# Fitting an antibody Fv to a charged, proline-containing patch on a DUF3168 protein

This site on a DUF3168 domain-containing protein from Mesorhizobium posed a mixed chemical problem. Aspartates and arginines sat right beside prolines and a leucine, where a helix ran out into a loop. A binder had to cover nonpolar surface while compensating any charges it shielded from water.

Target sequence: MTLSSEFQQRLRDIDPPLFRLVAGAAAWASLNGEPKTTPAAFVLVEEEHSGENERMTGNVLQRTEADVAVIIVTRNVSDATGGAAADDIEILKEAVRGALIGFEPTSVNNADVVEHISSNLLKAKNGHVWQRELFGAGYYLVEKS

Starting Fv: VH: QVQLQESGPGLVKPSETLSLTCTVSGFPKPNPSDHWVRQAPGKGLEWLGVIIPDGRTYYNTPFTSRLTISVDTSKNQFSLKLSSVTAADTAVYYCARAETGGKRHWGQGTLVTVSS VL: EIVLTQSPDFQSVTPKEKVTITCRASQSIDDYLHWYQQKPDQSPKLLIKHANQLVSGIPSRFSGSGSGTDFTLTINSLEAEDAATYYCQQKYDYISTFGQGTKLEIK

The predicted pose of the binder on its target:
């Protein structure tokens, strides 16, 4: 299990499910126009940054910070009571944050709990809204013995 | 560890309101979805409804006019009310909680008999 | 409403044999199908989530497969303790439903 797939699984476990598609970098790279099913979430590890080795002697130990983006794509449809829950970008943003903030990844070594970094609109066109939710994940890289 | 326990009257008269409470104990995670499921004697599982973290409820179609699910976060409880009961509502009633991260918890179930 | 139809309704099985239970959905539910085990006088127990993801603590002889409308629960080498009723559940819709159940008995 990778960090990306662990994030994806958290999103797929939202009850009741809000996303018809939850995918990673491969699906994102293959995307041609809007996704066929919405609401969709794409999980991208955008950046990993490692500090200096923290050990003077022994096995290498490095603190690492990952920036993990969740790209939410949904149609901007009616805000009628019956349909607003699944397609409302504000509801989707809050659900993603509820699933991810404070969880401790197990796919990496000695992970800190996930924190929210930022949110920004990527684009709004062709009846779709694309929102980027950025999260921070801290953990350690260790020398294999 | 999270535990769920149903409580309420085991006998309800026809036409009255069946009322149950699920008490959640342990160290529950925030933002759960709380469900009710029932099982008539010798029959399969029947999903009744859910209340989600923002307070919205969704009820199985046959129950939309009779069912109310509510939550009391200050007491770590959620409740079921089923109005206008008949003998067909005799069942074991289960409360269940779905946590963020996919973990599911079930109560032990409580039998409610609808009889004069 | 999404209807789930299980097959068979009942199966009498010999220990160590492979058991297959199917669940068919009335519409595509992607992989939003979960499998439960229920023993007499007990609460349902989640075995498999999202069609094929084994829940922690569940024996590896249990497995699931499928997506869309056709799903399968497999017990690769049945043990006596596996005698129970098995249910599929969809959580694709806000309104969830269960299959009618499959009862497994030992010989």
């Amino acid at each position: 299990m990778t960090l990306s797939s662990e994030f994806q699984q958290r999103l797929r476990d939202i009850d009741p499910p809000l996303f018809r598609l939850v995918a990673g970098a491969a699906a994102w790279a293959s995307l041609n126009g809007e996704p066929k099913t919405t609401p969709a979430a794409f999980v991208l590890v955008e950046e990993e940054h490692s500090g200096e080795n923290e050990r003077m002697t022994g096995n290498v130990l490095q603190r690492t910070e990952a920036d993990v983006a969740v790209i939410i794509v949904t149609r901007n449809v009616s805000d009628a009571t019956g349909g607003a829950a699944a397609d409302d970008i504000e509801i989707l943003k809050e659900a993603v944050r509820g699933a991810l903030i404070g969880f401790e990844p197990t796919s990496v070594n000695n992970a800190d709990v996930v924190e929210h970094i930022s949110s920004n609109l990527l684009k709004a066109k062709n009846g779709h809204v694309w929102q980027r939710e950025l999260f921070g994940a801290g953990y350690y890289l260790v020398e294999k013995s | 560890q999270v535990q769920l326990q149903e409580s309420g009257p085991g006998l309800v008269k026809p036409s009255e309101t069946l009322s149950l409470t699920c008490t959640v104990s342990g160290f529950p995670k925030p933002n759960p979805s709380d469900h009710w499921v029932r099982q008539a004697p010798g029959k399969g599982l029947e999903w009744l409804g859910v209340i989600i973290p923002d307070g919205r409820t969704y009820y199985n179609t046959p129950f939309t006019s009779r069912l109310t699910i509510s939550v009391d976060t200050s007491k770590n409880q959620f409740s079921l009310k089923l109005s206008s009961v008949t003998a067909a509502d005799t069942a074991v009633y289960y409360c269940a909680r779905a946590e963020t991260g996919g973990k599911r918890h079930w109560g032990q179930g409580t039998l409610v008999t609808v009889s004069s | 409403e999404i209807v789930l139809t299980q097959s068979p309704d009942f199966q009498s099985v010999t220990p160590k044999e492979k058991v297959t239970i199917t669940c068919r959905a009335s519409q595509s539910i992607d992989d939003y199908l979960h499998w439960y085990q229920q023993k007499p006088d007990q609460s349902p127990k989640l075995l498999i989530k999202h069609a094929n993801q084994l829940v922690s603590g569940i024996p590896s002889r249990f497995s699931g497969s499928g997506s869309g409308t056709d799903f399968t629960l497999t017990i690769n080498s049945l043990e006596a303790e596996d005698a129970a009723t098995y249910y599929c559940q969809q959580k694709y819709d806000y309104i969830s439903t269960f299959g009618q159940g499959t009862k497994l008995e030992i010989k």

All structures and binding outcomes here were estimated by computation, and none was measured. H: and L: mark the binder's heavy and light chains, each numbered sequentially, and residues without a prefix belong to the target. Each mutant was compared with the parent, meaning the best design at that point.

## Heavy-chain contacts with Asp15, Pro16 and Ala99

H:Ile52 to Asn was predicted to destabilize binding. In CDR-H2, the isoleucine had rested against Pro16, whereas the mutant could not be placed reliably. A polar amide was probably a poor partner for the proline ring.

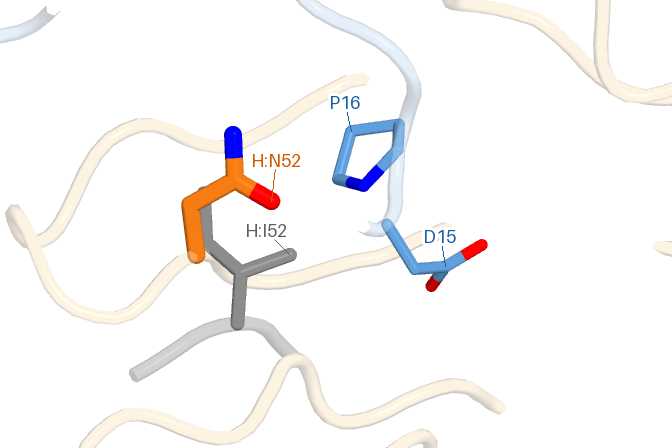
H:Ile52 to Asn near Asp15 and Pro16, with the old side chain gray, the new one orange and target residues blue. These views use one predicted model apiece and draw its polar contacts as dashes; a bond that most other predictions lack is treated as absent in the text.

For H:Thr100 to Leu, the predicted call was little change. This CDR-H3 threonine touched Ala99, and leucine reached Gly98 as well. The added coverage of that helix brought no clear benefit, so the parent stayed.

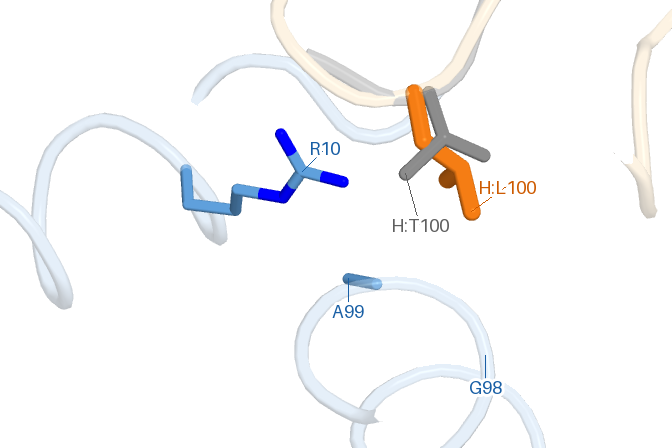
H:Thr100 to Leu, with Arg10, Gly98 and Ala99.

With H:Ser33 to Thr, the modelled interaction was strongly disfavoured. The CDR-H1 serine had nestled against Asp15 and hydrogen-bonded to its backbone. No dependable pose emerged for the mutant, but since threonine retains a hydroxyl, crowding by its extra methyl seemed likely.

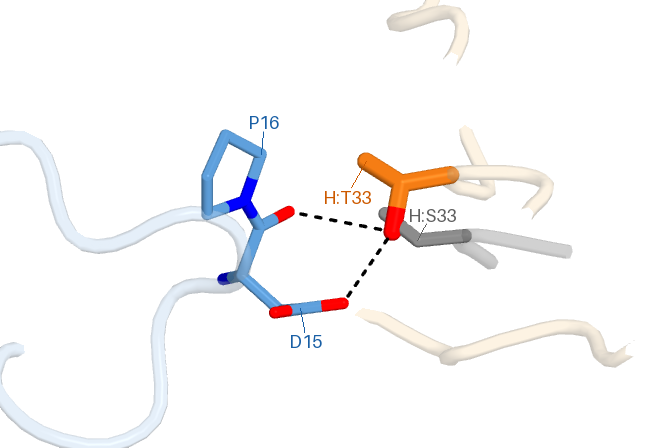
H:Ser33 to Thr beside Asp15 and Pro16.

## CDR-L3 along the target loop

When L:Tyr94 to Thr was applied, expected binding held about level. Tyrosine lay against Pro16 and Leu18, while threonine kept only the proline contact. The reach to Leu18 appeared dispensable, though the mutation was not retained.

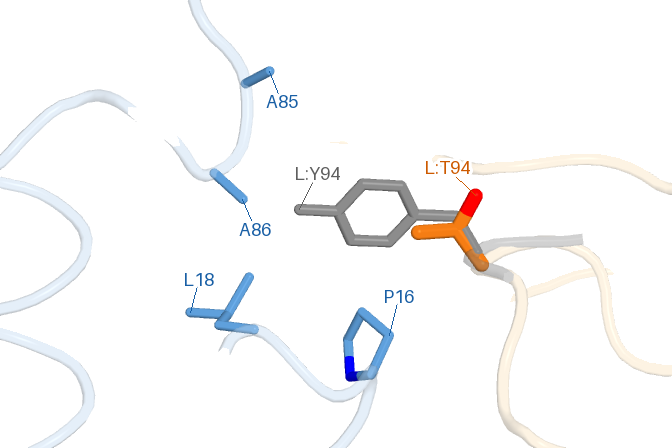
L:Tyr94 to Thr, with Pro16, Leu18, Ala85 and Ala86.

Following H:Gly102 to Asn together with L:Tyr92 to Leu, computed binding was badly impaired. The CDR-H3 glycine had grazed Asp13, and the tyrosine had leaned on Arg20 while hydrogen-bonding to it through its own backbone. The mutant's pose was uncertain, and either a new side chain at the glycine or loss of the aromatic ring could have been responsible.

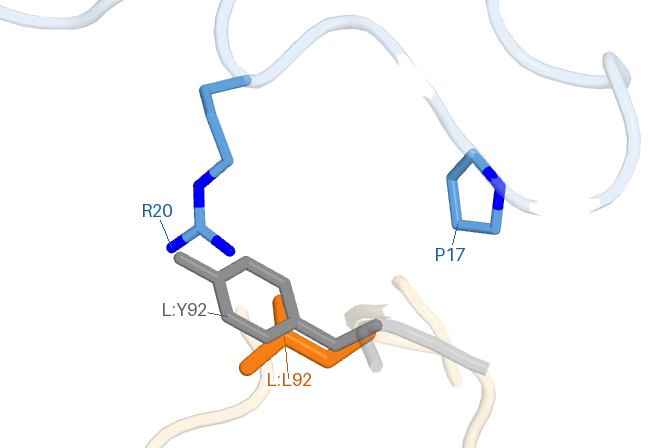
L:Tyr92 to Leu near Pro17 and Arg20.

L:Lys91 to Trp came out as strongly destabilizing in the prediction. Lysine had formed a salt bridge with Asp15, which a bulky, neutral indole cannot replace. With no trustworthy pose for the mutant, lost charge and crowding both remained plausible causes.

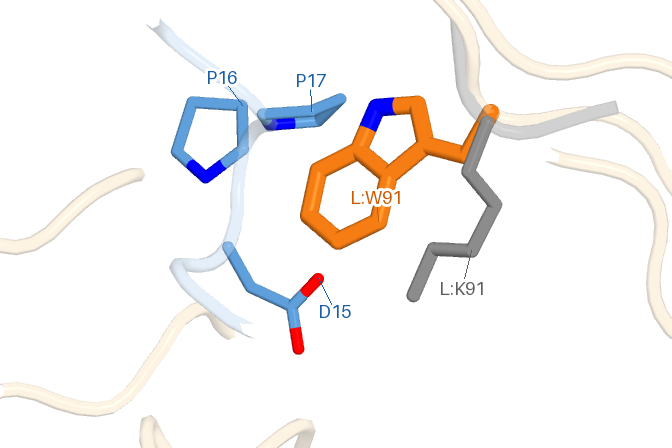
L:Lys91 to Trp, with Asp15, Pro16 and Pro17.

## Partners for Asp15 and Arg12

The call on H:Ser33 to Val was a large drop in predicted binding. Valine lacks the hydroxyl that had bonded to the Asp15 backbone, and the mutant had no well-defined placement. It also branches at the beta carbon like threonine, so both results suggested a tight space.

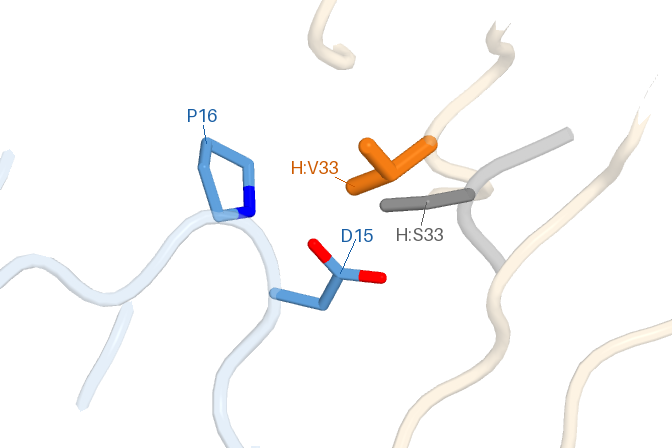
H:Ser33 to Val beside Asp15 and Pro16.

Under L:Asp31 to Asn, the interaction was predicted to be disfavoured. This CDR-L1 aspartate had made a salt bridge with Arg12. The new contacts could not be established, but asparagine is nearly the same shape, which pointed to the missing negative charge.

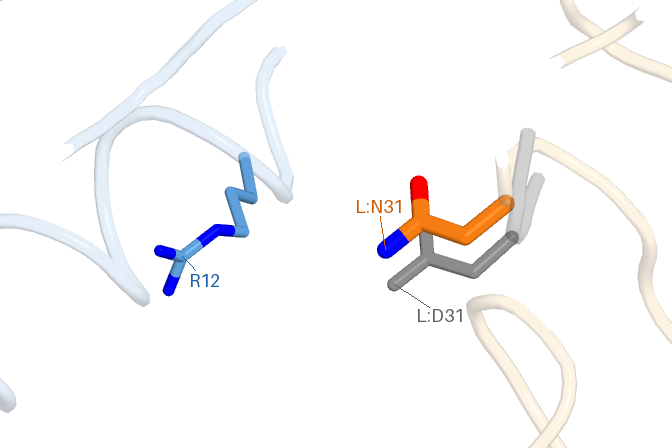
L:Asp31 to Asn, with Arg12.

With L:Lys91 to Tyr in place, binding was expected to weaken sharply. The charge pairing with Asp15 was removed, and no convincing pose resulted. Even an aromatic residue bearing a hydroxyl apparently could not stand in for the flexible, positive lysine.

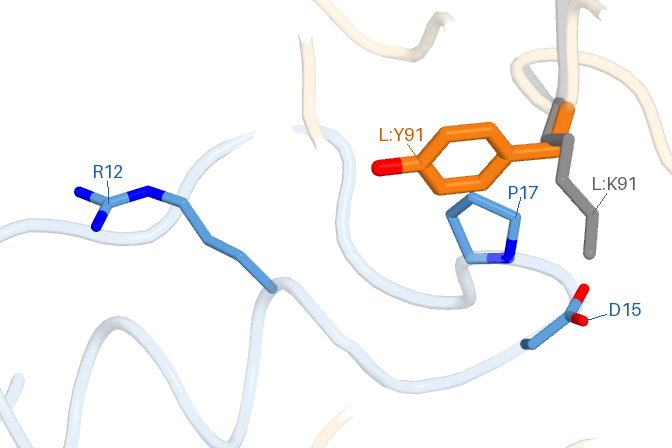
L:Lys91 to Tyr, with Arg12, Asp15 and Pro17.

## Packing around Asp15, Pro16 and Pro17

Following H:Ile52 to Thr, the complex showed improved predicted binding, and this mutant became the parent. Threonine sat against Pro16 just as isoleucine had, so the contacts alone did not explain the gain. Perhaps it offered a more compact fit while keeping the beta branch and methyl group that asparagine lacked.

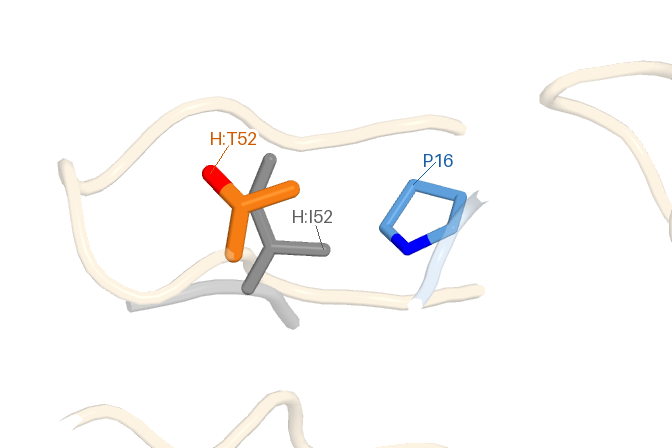
H:Ile52 to Thr beside Pro16.

H:Ala98 to Val plus H:Thr100 to Pro was computed to stabilize binding, and both CDR-H3 mutations were carried forward. Valine kept alanine's contact with Asp15. Proline only brushed Arg10, Gly98 and Ala99, where threonine had rested on Ala99. Valine may have filled space and proline may have stiffened the loop, but neither was tried alone.

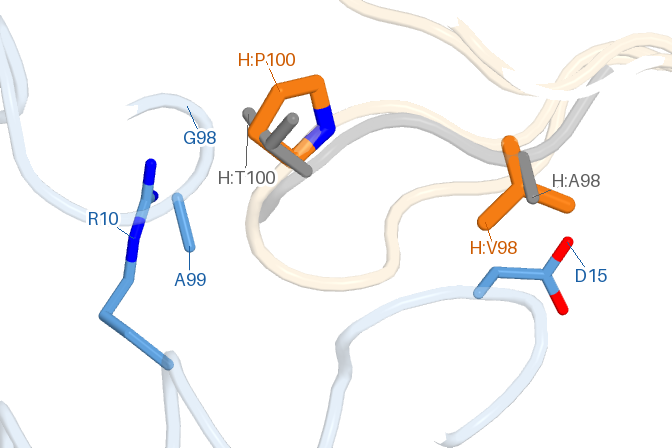
H:Thr100 to Pro and H:Ala98 to Val, with Arg10, Asp15, Gly98 and Ala99.

For L:Tyr32 to Gly, the prediction was enhanced binding, making this the new parent. The CDR-L1 tyrosine had covered Pro17 and hydrogen-bonded to the Phe19 backbone, while glycine made no persistent target contact. Those losses did not explain the improvement. Removing the ring might have let neighbouring residues settle better.

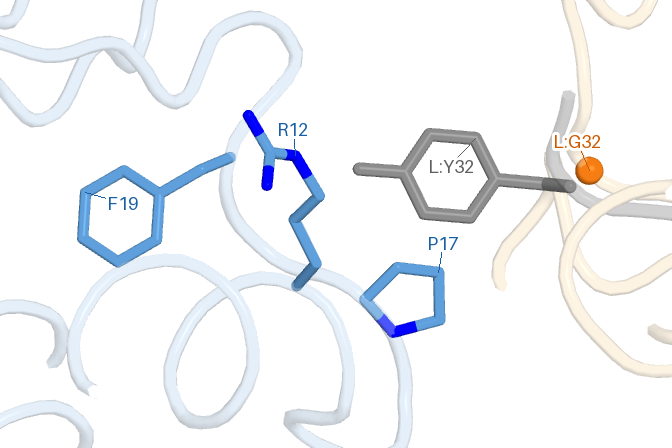
L:Tyr32 to Gly, with Arg12, Pro17 and Phe19.

## The flanks at Arg20, Ala86 and Ala99

With H:Pro100 to Val and L:Tyr92 to Phe combined, the modelled interaction was disfavoured, and neither was kept. Valine settled on Ala99, which proline had only skimmed, and phenylalanine preserved both the packing and the backbone hydrogen bond with Arg20. Elsewhere, H:Tyr58 gained packing against Pro16, and L:His50 against Arg12. These contacts gave no reason for the decline, which could not be assigned to either mutation.

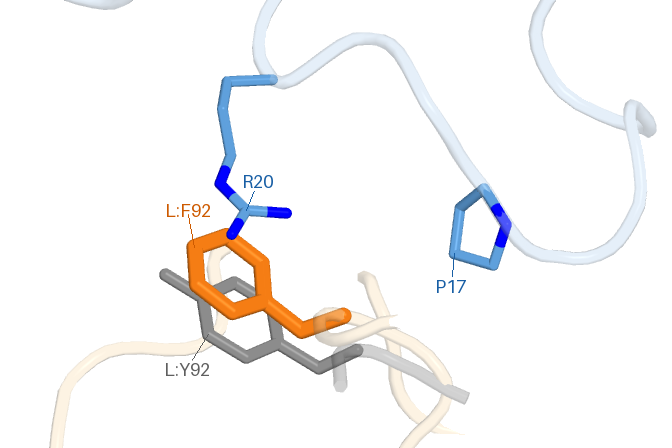
L:Tyr92 to Phe near Pro17 and Arg20.

When L:Tyr94 to Pro was introduced, predicted binding stayed about the same. In this parent the tyrosine lay against Pro16 and Ala86, whereas proline made only glancing contact with Pro16 and Pro17. H:Tyr58 picked up a contact with Pro16, possibly compensating. The parent was retained.

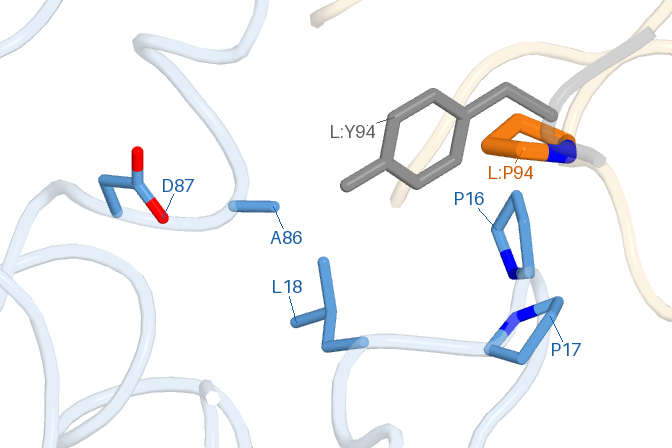
L:Tyr94 to Pro, with Pro16, Pro17, Leu18, Ala86 and Asp87.

Following L:Tyr94 to Thr, now on the updated parent, computed binding was essentially unchanged. Threonine held on to Pro16 and gave up Ala86, again suggesting that the large ring was optional. Tyrosine stayed in the design.

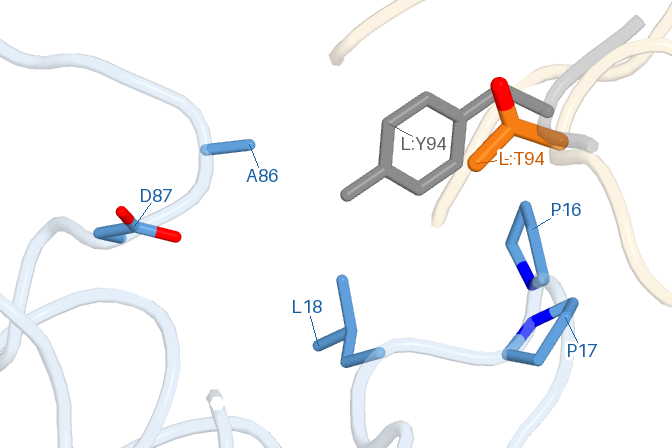
L:Tyr94 to Thr, with Pro16, Pro17, Leu18, Ala86 and Asp87.

## CDR-H1 between Asp15 and Gly98

H:Asn31 to Gln with H:Ser33 to Lys was predicted to be strongly destabilizing and was dropped. Asparagine had scarcely reached Gly98, while serine had sat against Asp15 and hydrogen-bonded to it. The mutant could not be positioned with confidence. Lysine being too large, despite its complementary charge, would fit the other serine replacements, but the glutamine may also have contributed.

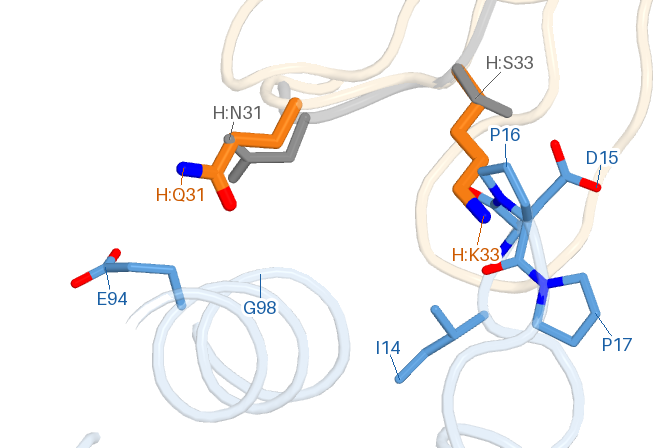
H:Ser33 to Lys and H:Asn31 to Gln laid onto the parent's pose, with Ile14, Asp15, Pro16, Pro17, Glu94 and Gly98.

## The whole interface

The best design combined H:Ile52 to Thr, H:Ala98 to Val, H:Thr100 to Pro and L:Tyr32 to Gly. Its predicted binding ranked far above that of the start, and its interface was modelled with confidence.

Final Fv: VH: QVQLQESGPGLVKPSETLSLTCTVSGFPKPNPSDHWVRQAPGKGLEWLGVITPDGRTYYNTPFTSRLTISVDTSKNQFSLKLSSVTAADTAVYYCARVEPGGKRHWGQGTLVTVSS VL: EIVLTQSPDFQSVTPKEKVTITCRASQSIDDGLHWYQQKPDQSPKLLIKHANQLVSGIPSRFSGSGSGTDFTLTINSLEAEDAATYYCQQKYDYISTFGQGTKLEIK

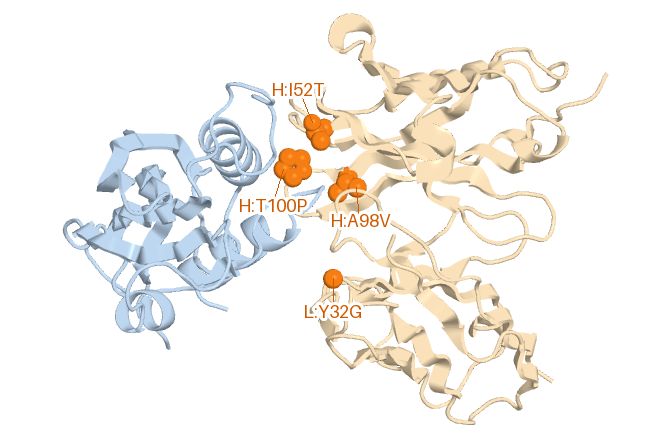
The final complex, with the target pale blue, the binder pale orange and side chains that differ from the start as orange spheres.

The predictions favoured a binder organized around Asp15, with a positive L:Lys91 for the salt bridge, a small H:Ser33 and H:His35 for hydrogen bonds, and a compact nonpolar H:Val98 alongside. On the adjoining helix, L:Lys49 and L:His50 engaged Asp13 and L:Gln53 bonded to Gln9, though these were never varied. Aspartate was preferred to asparagine at L:31, even though its salt bridge to Arg12 was not among the final contacts.

Around that polar centre, the models favoured a small branched threonine at H:52 against Pro16, tyrosine at L:92 against Arg20 (changed only in double mutants), and glycine over tyrosine at L:32. H:Arg56 added packing on Ile91, and L:94 tolerated quite different side chains. The changes to avoid, by these predictions, were larger residues at H:33, aromatics at L:91, and asparagine at H:52 or L:31.